Mutations in an antibody Fv against a Burkholderiales ATPase

The target is an ATPase with chaperone activity from Burkholderiales.

Target sequence: MADSQIDVPPSFVALYLPPGRLKPTLPREALIARHEFCEDLANLLVETARETIFRLGIAEIDVLERCERGLHLGDPPPVSREEGRWVVRRLAELMGWEDPGPLPVGGRTDEAAAGDLPRTPG

Starting Fv: VH: QVQLVQSGAEVKKPGSSVKVSCKASGYTSSRSFTHWVRQAPGQGLEWMGIIGISSGSTYYNQRFKGRVTITADESTSTAYMELSSLRSEDTAVYYCARHTVDDPDKEYWGQGTLVTVSS VL: DIVMTQTPLSLSVTPGQPASISCRSSQSLVDLDGEILLHWYLQKPGQSPQLLIYKASNRQSGVPDRFSGSGSGTDFTLKISRVEAEDVGVYYCMQKKEVHPTFGQGTKLEIK

This is the structural model for those sequences.
Amino acid sequence: MADSQIDVPPSFVALYLPPGRLKPTLPREALIARHEFCEDLANLLVETARETIFRLGIAEIDVLERCERGLHLGDPPPVSREEGRWVVRRLAELMGWEDPGPLPVGGRTDEAAAGDLPRTPG
Amino acid sequence: QVQLVQSGAEVKKPGSSVKVSCKASGYTSSRSFTHWVRQAPGQGLEWMGIIGISSGSTYYNQRFKGRVTITADESTSTAYMELSSLRSEDTAVYYCARHTVDDPDKEYWGQGTLVTVSS
Amino acid sequence: DIVMTQTPLSLSVTPGQPASISCRSSQSLVDLDGEILLHWYLQKPGQSPQLLIYKASNRQSGVPDRFSGSGSGTDFTLKISRVEAEDVGVYYCMQKKEVHPTFGQGTKLEIK
Repeated sequence: MADSQIDVPPSFVALYLPPGRLKPTLPREALIARHEFCEDLANLLVETARETIFRLGIAEIDVLERCERGLHLGDPPPVSREEGRWVVRRLAELMGWEDPGPLPVGGRTDEAAAGDLPRTPG
Repeated sequence: QVQLVQSGAEVKKPGSSVKVSCKASGYTSSRSFTHWVRQAPGQGLEWMGIIGISSGSTYYNQRFKGRVTITADESTSTAYMELSSLRSEDTAVYYCARHTVDDPDKEYWGQGTLVTVSS
Repeated sequence: DIVMTQTPLSLSVTPGQPASISCRSSQSLVDLDGEILLHWYLQKPGQSPQLLIYKASNRQSGVPDRFSGSGSGTDFTLKISRVEAEDVGVYYCMQKKEVHPTFGQGTKLEIK
């Protein structure tokens, strides 16, 4: 919802906009900074993705999944799960690859398919 | 049965170009990659580059910077490697090798194409 | 580029005896997923190279079980438990850890 000159796309704003809320959970300056960080990560991964597709000879979706997994190897990871998915969807766009789609909506698919995936502590 | 058939041997003069073809036949997935590898007489294997057959995207060994061009025709399942500004050191057997995204560890190799560069 | 170093470069073996070929890489060939991106090829006389062992230890379809591969990190070994006449040729290790794969110099196996 940010002005195009401020350049925060609606897809990124949505990561910080809980259902039923009108305002993001981050102040404007923090939202801009997170978006720039994630955009920079996506651009940084372009060469890695191109090299991985040729190095391993695997499908584009599998390359994106490997990149996403790599984003979470740090302790603490530099991005949230939602941010990580945004990064690889942006990467796919930059590469001209098929969109891997959003994260499975929390609760059903995420819980059923990924018992080993952490949820927000509660 | 998958088979890779390469174009025939060539004799070229220094400064000229050569274009070698590599056609896959048999039942093959369109989502595949073709590598080009050469072997000078009595020498080991040297990787030249790779192409994704469907995408047309390439990656080259920088040693050949600007001299190698790899292309593909998806409709005929054929890859091509063109090497320009030929020198006597480019005398080698040129091989293609192919695999699919479904089974990247199963490789098929062409029979090789001897390119001789002499004056 | 990752440098691949093979030893020995030439090996002469009596039929029925074992053979062992070493390959050392200038950096680790283990991927983030724990995959070992080291492969072995055999080039028989007058033939194209053929994939023999992939990911350090997995035999390609049709490869006899007398061939085995082992190793991790930077040190790898190809073993032939009982060499046969059909095993003659040049053996190459190759890495796919980087987008630019590189081969070892080759090990020529001959029968005495």

All structures and outcomes here come from computation, and none has been measured in an assay.

The first design carries L:V99K (H: and L: mark the binder's heavy and light chains, each numbered sequentially; target residues have no prefix). This CDR-L3 valine rests against target E51. Modeling suggests that the binder loses affinity, so the start remains the parent. A lysine might have paired with E51, but the variant cannot be placed reliably on the target, leaving the cause open.

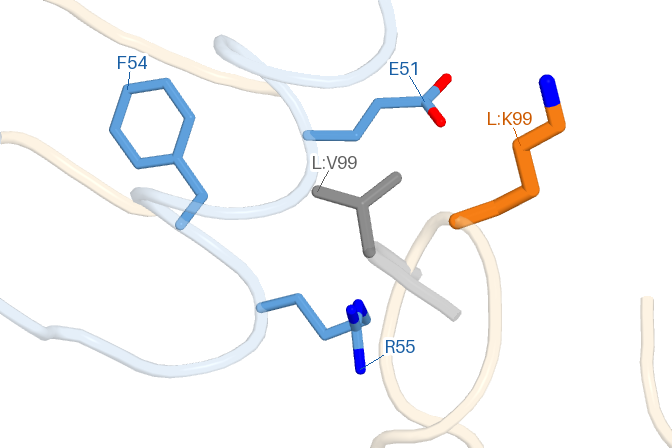
L:V99K overlaid on the parent's pose, with the old side chain gray, the new one orange, and target E51, F54 and R55 blue. These views use one predicted model apiece and draw its polar contacts as dashes; a bond that most other predictions lack is treated as absent in the text.

Next comes H:T58F+L:L32I. The CDR-H2 threonine grazes R50 and F54, while the CDR-L1 leucine lies against L73. Predicted affinity turns out about the same, and neither mutation is kept. H:F58 makes a backbone hydrogen bond to R50, and L:I32 only brushes R66, G70 and L73, so a gain may be offsetting a loss.

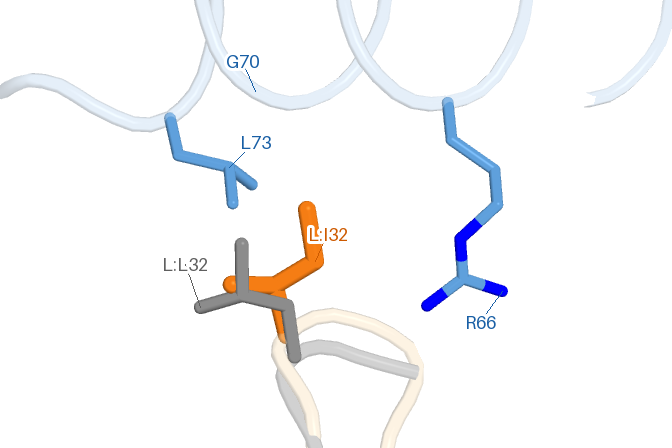
L:L32I with target R66, G70 and L73.

H:G52Y puts a large ring in CDR-H2, where glycine scarcely reaches F54. It greatly strengthens predicted binding, and this design becomes the parent. The tyrosine packs against I53 and E60 and hydrogen bonds to E60, although L:V99 comes away from E51. The ring probably fills space that glycine leaves empty, while offering a polar group to the acid.

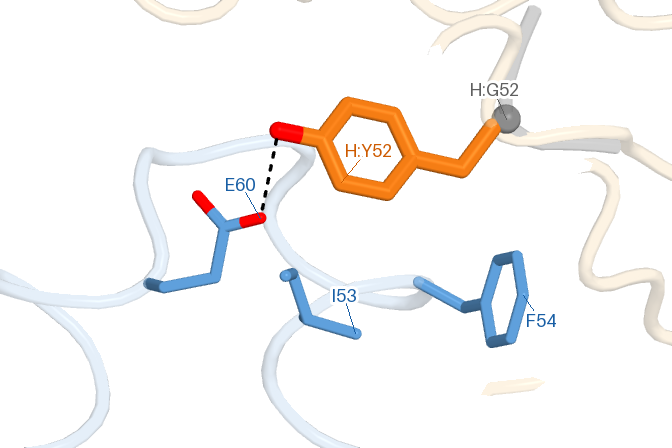
H:G52Y with target I53, F54 and E60.

Here H:T58L is examined, in a parent whose threonine makes a backbone hydrogen bond to R50. Computed binding is diminished, and the threonine stays. Leucine loses that bond and only skims F54, though L:D33 gains packing with R66 and L:V99 with E51. Since phenylalanine is accommodated in the earlier pair, a local backbone adjustment seems likelier than simple crowding.

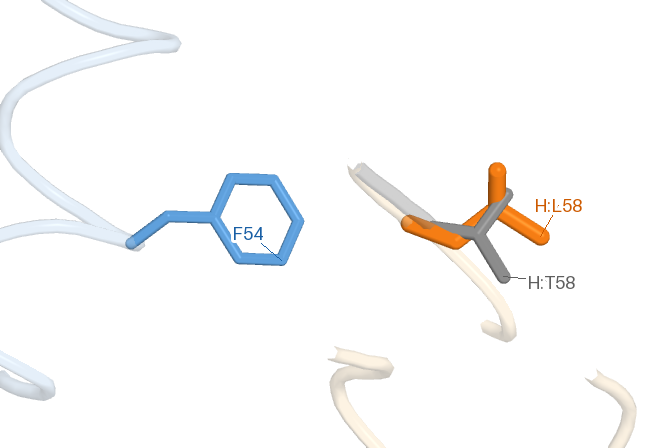
H:T58L beside target F54, with the parent overlaid on the new pose.

H:R31E reverses a charge in CDR-H1, where the arginine lightly touches A59 and E60. With it in place, the binder is predicted to underperform the parent, which is retained. The glutamate finds no lasting contact. Repulsion from E60 could contribute, but so peripheral a residue gives little to go on.

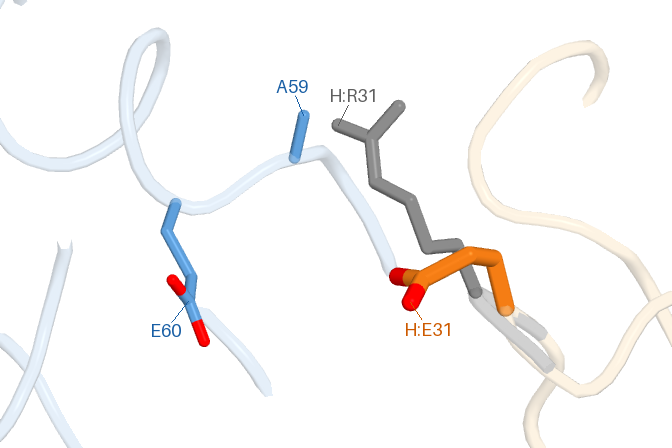
H:R31E with target A59 and E60.

H:V101I adds one carbon to a CDR-H3 side chain seated on I58 and A59. If it goes ahead, the parent is expected to be much the better binder, so valine stays. Isoleucine meets the same residues, but H:Y52 loses its packing with I53. The fit may be so close that extra bulk disturbs the neighbors, though the contacts hardly explain the size of the drop.

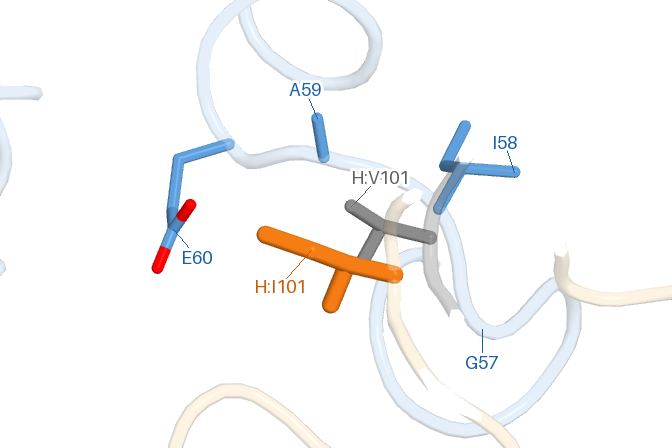
H:V101I with target G57, I58, A59 and E60.

L:L37D+L:V99L changes a CDR-L1 leucine lying against L56 and the CDR-L3 valine, which in this parent rests on F54. Modeling suggests a loss of affinity, and the pair is dropped. L:D37 forms a salt bridge with R55, and L:L99 spreads over E51, F54 and R55. Some packing appears elsewhere, but H:I50 leaves F54, and H:Y52 loses both its I53 contact and its hydrogen bond to E60. Those heavy-chain losses may outweigh the gains, though neither mutation can be blamed alone.

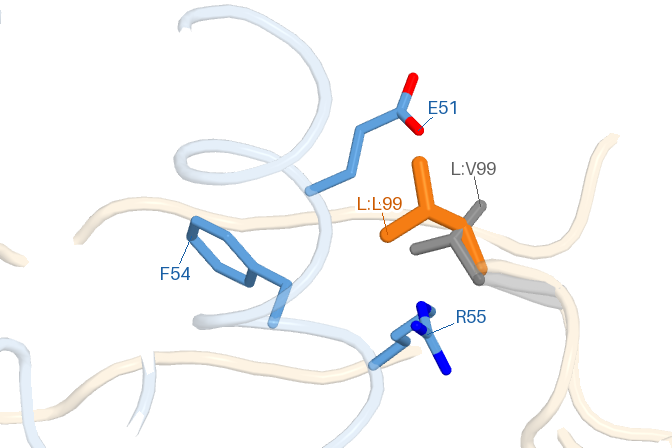
L:V99L beside target E51, F54 and R55, with the parent overlaid on the new pose.

In H:I50P+L:E98Q, the outgoing CDR-H2 isoleucine contacts F54, and the CDR-L3 glutamate just reaches R55. Predicted affinity comes out higher, making this the new parent. Both replacements keep those contacts. The change is at H:Y59, which now hydrogen bonds to E47 and E51 and packs against E51, while H:Y52 slips off I53. The pair may seat CDR-H2 more favorably, but their contributions cannot be separated.

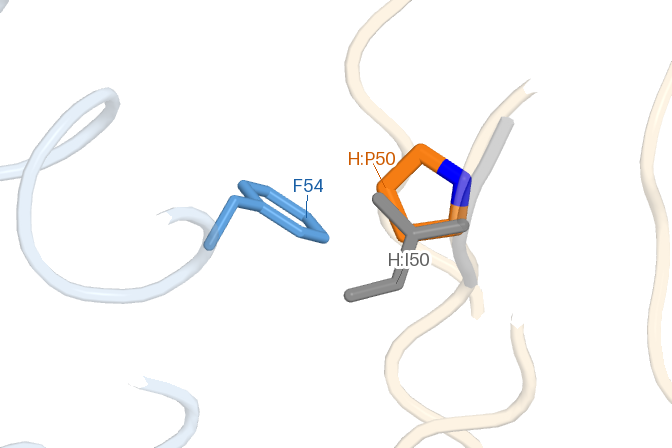
H:I50P with target F54.

H:Y52K+H:T58S replaces the tyrosine that packs and hydrogen bonds with E60, along with a threonine now in faint contact with R50 and F54. The pair sharply weakens modeled binding and is not kept. Lysine makes a salt bridge to E60, serine grazes F54, and the binder shifts on the target. A charge pair is probably a poor substitute for the ring, although the serine may share responsibility.

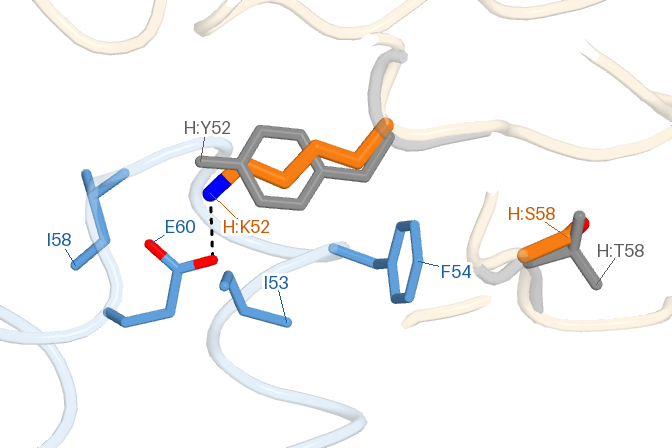
H:Y52K+H:T58S with target I53, F54, I58 and E60.

Now L:L37R is examined, at the leucine that contacts L56. Predicted binding is enhanced, and the design becomes the parent. Arginine still packs against L56, presumably through its aliphatic stem, and H:Y52 regains I53. The new charge sits near target R55 and R66, which would ordinarily be unfavorable. The restored tyrosine packing may account for the gain, but the contacts do not show why the like charges are tolerated.

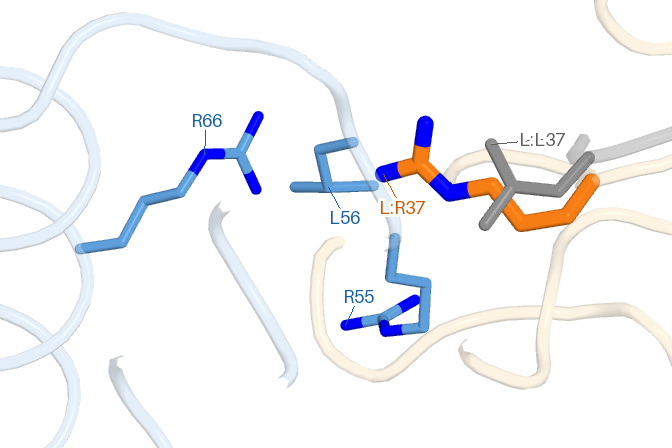
L:L37R with target R55, L56 and R66.

H:R31E returns on this parent, where the arginine brushes only A59. With it in place, the binder roughly matches the parent in predicted affinity, and the mutation is not adopted. Glutamate again has no stable partner, and H:Y52 loses its hydrogen bond to E60. The earlier cost may depend on how close this position lies to E60.

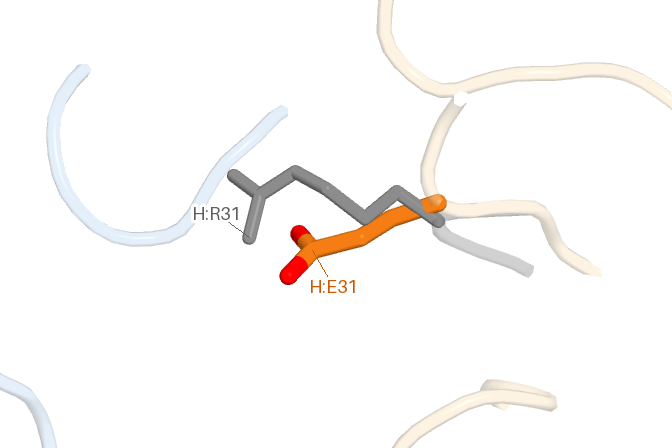
H:R31E with the parent overlaid on the new pose and no target residue near enough to draw.

H:Y52D removes a ring that now contacts I53, F54 and E60 and hydrogen bonds to E60. If this change is made, the parent is expected to bind better, so tyrosine stays. Aspartate hardly reaches F54, H:V101 loses A59, and L:K97 loses its backbone hydrogen bond to R55. A short acid probably cannot fill the space and is an unwelcome neighbor for E60.

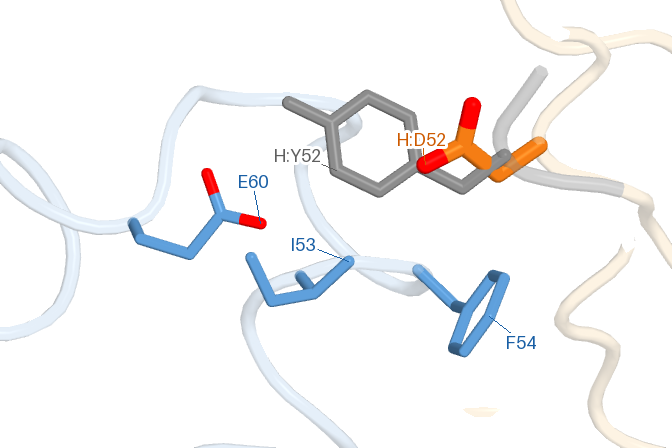
H:Y52D with target I53, F54 and E60.

H:P50S+H:T100D alters the proline against F54 and a CDR-H3 threonine that skims G57. Modeling suggests that the binder loses affinity, and the parent stands. Both positions keep their contacts, but the pose moves. H:H35 and H:W47 come against F54, while H:Y59 gains a hydrogen bond to the R50 backbone and gives up its E47 bond and E51 packing. That rearrangement may be the cost, and either mutation could drive it.

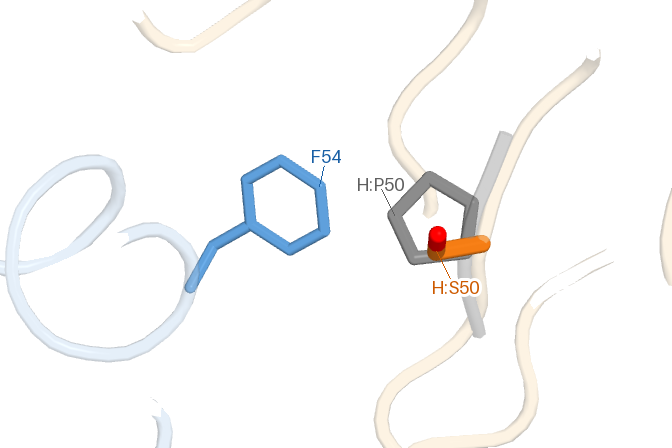
H:P50S beside target F54, with the parent overlaid on the new pose.

H:F33R replaces a CDR-H1 ring lying across I53, F54 and G57. Computed affinity turns out far lower, and phenylalanine is retained. No dependable pose emerges, so the reason must be inferred from the parent: this nonpolar patch likely suits a flat hydrophobic ring much better than a flexible, charged side chain.

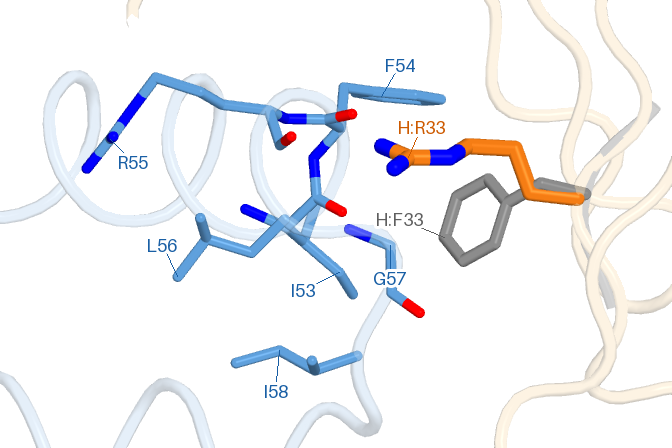
H:F33R overlaid on the parent's pose, with target I53, F54, R55, L56, G57 and I58.

L:K97Y changes a CDR-L3 lysine whose backbone hydrogen bonds to R55. It leaves predicted binding essentially as it is and is not carried forward. Tyrosine makes the same bond, which suggests that the main chain matters more here than the side chain.

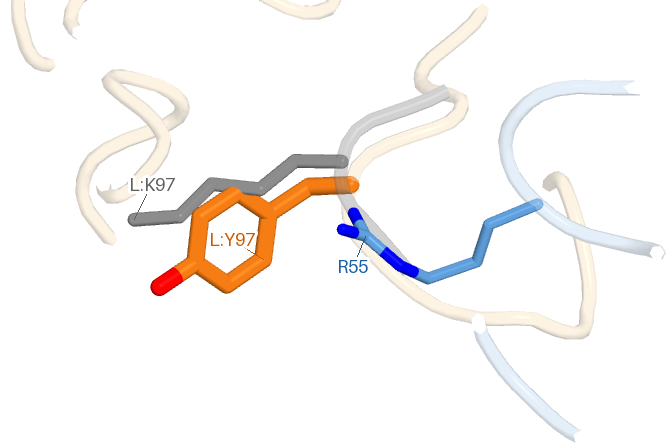
L:K97Y with target R55.

The best design overall is H:I50P+H:G52Y+L:L37R+L:E98Q. It is predicted to bind far better than the start, with a confidently modeled interface.

Its sequence: VH: QVQLVQSGAEVKKPGSSVKVSCKASGYTSSRSFTHWVRQAPGQGLEWMGPIYISSGSTYYNQRFKGRVTITADESTSTAYMELSSLRSEDTAVYYCARHTVDDPDKEYWGQGTLVTVSS VL: DIVMTQTPLSLSVTPGQPASISCRSSQSLVDLDGEIRLHWYLQKPGQSPQLLIYKASNRQSGVPDRFSGSGSGTDFTLKISRVEAEDVGVYYCMQKKQVHPTFGQGTKLEIK

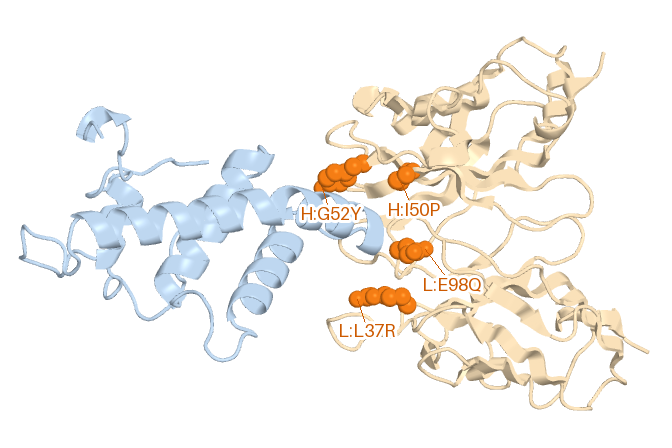
The final complex, with the target pale blue, the binder pale orange, and side chains that differ from the start as orange spheres.

The predictions favor a binder that covers the target from I53 to E60 with closely fitting, mostly nonpolar side chains. That means an aromatic ring at H:F33, and a tyrosine at H:Y52 that can both pack and hydrogen bond to E60. H:P50, favored together with L:Q98, sits against F54, while H:Y59 lies along R50 and F54 and bonds to E47 and E51. In CDR-H3, H:H99 covers G57, and the compact H:V101 fits I58 and A59.

On the light chain, the favored arrangement pairs the acids L:D31 and L:D33 with R55 and R66, places the long L:R37 against L56 and the small L:V99 against E51, and keeps the L:K97 backbone bonded to R55. The predictions argue against replacing H:F33 or H:Y52 with charged residues, enlarging H:V101, or introducing L:V99K or H:T58L. Charge matching alone is a poor guide here, since designs that add a salt bridge while disturbing the central packing are predicted to bind less well.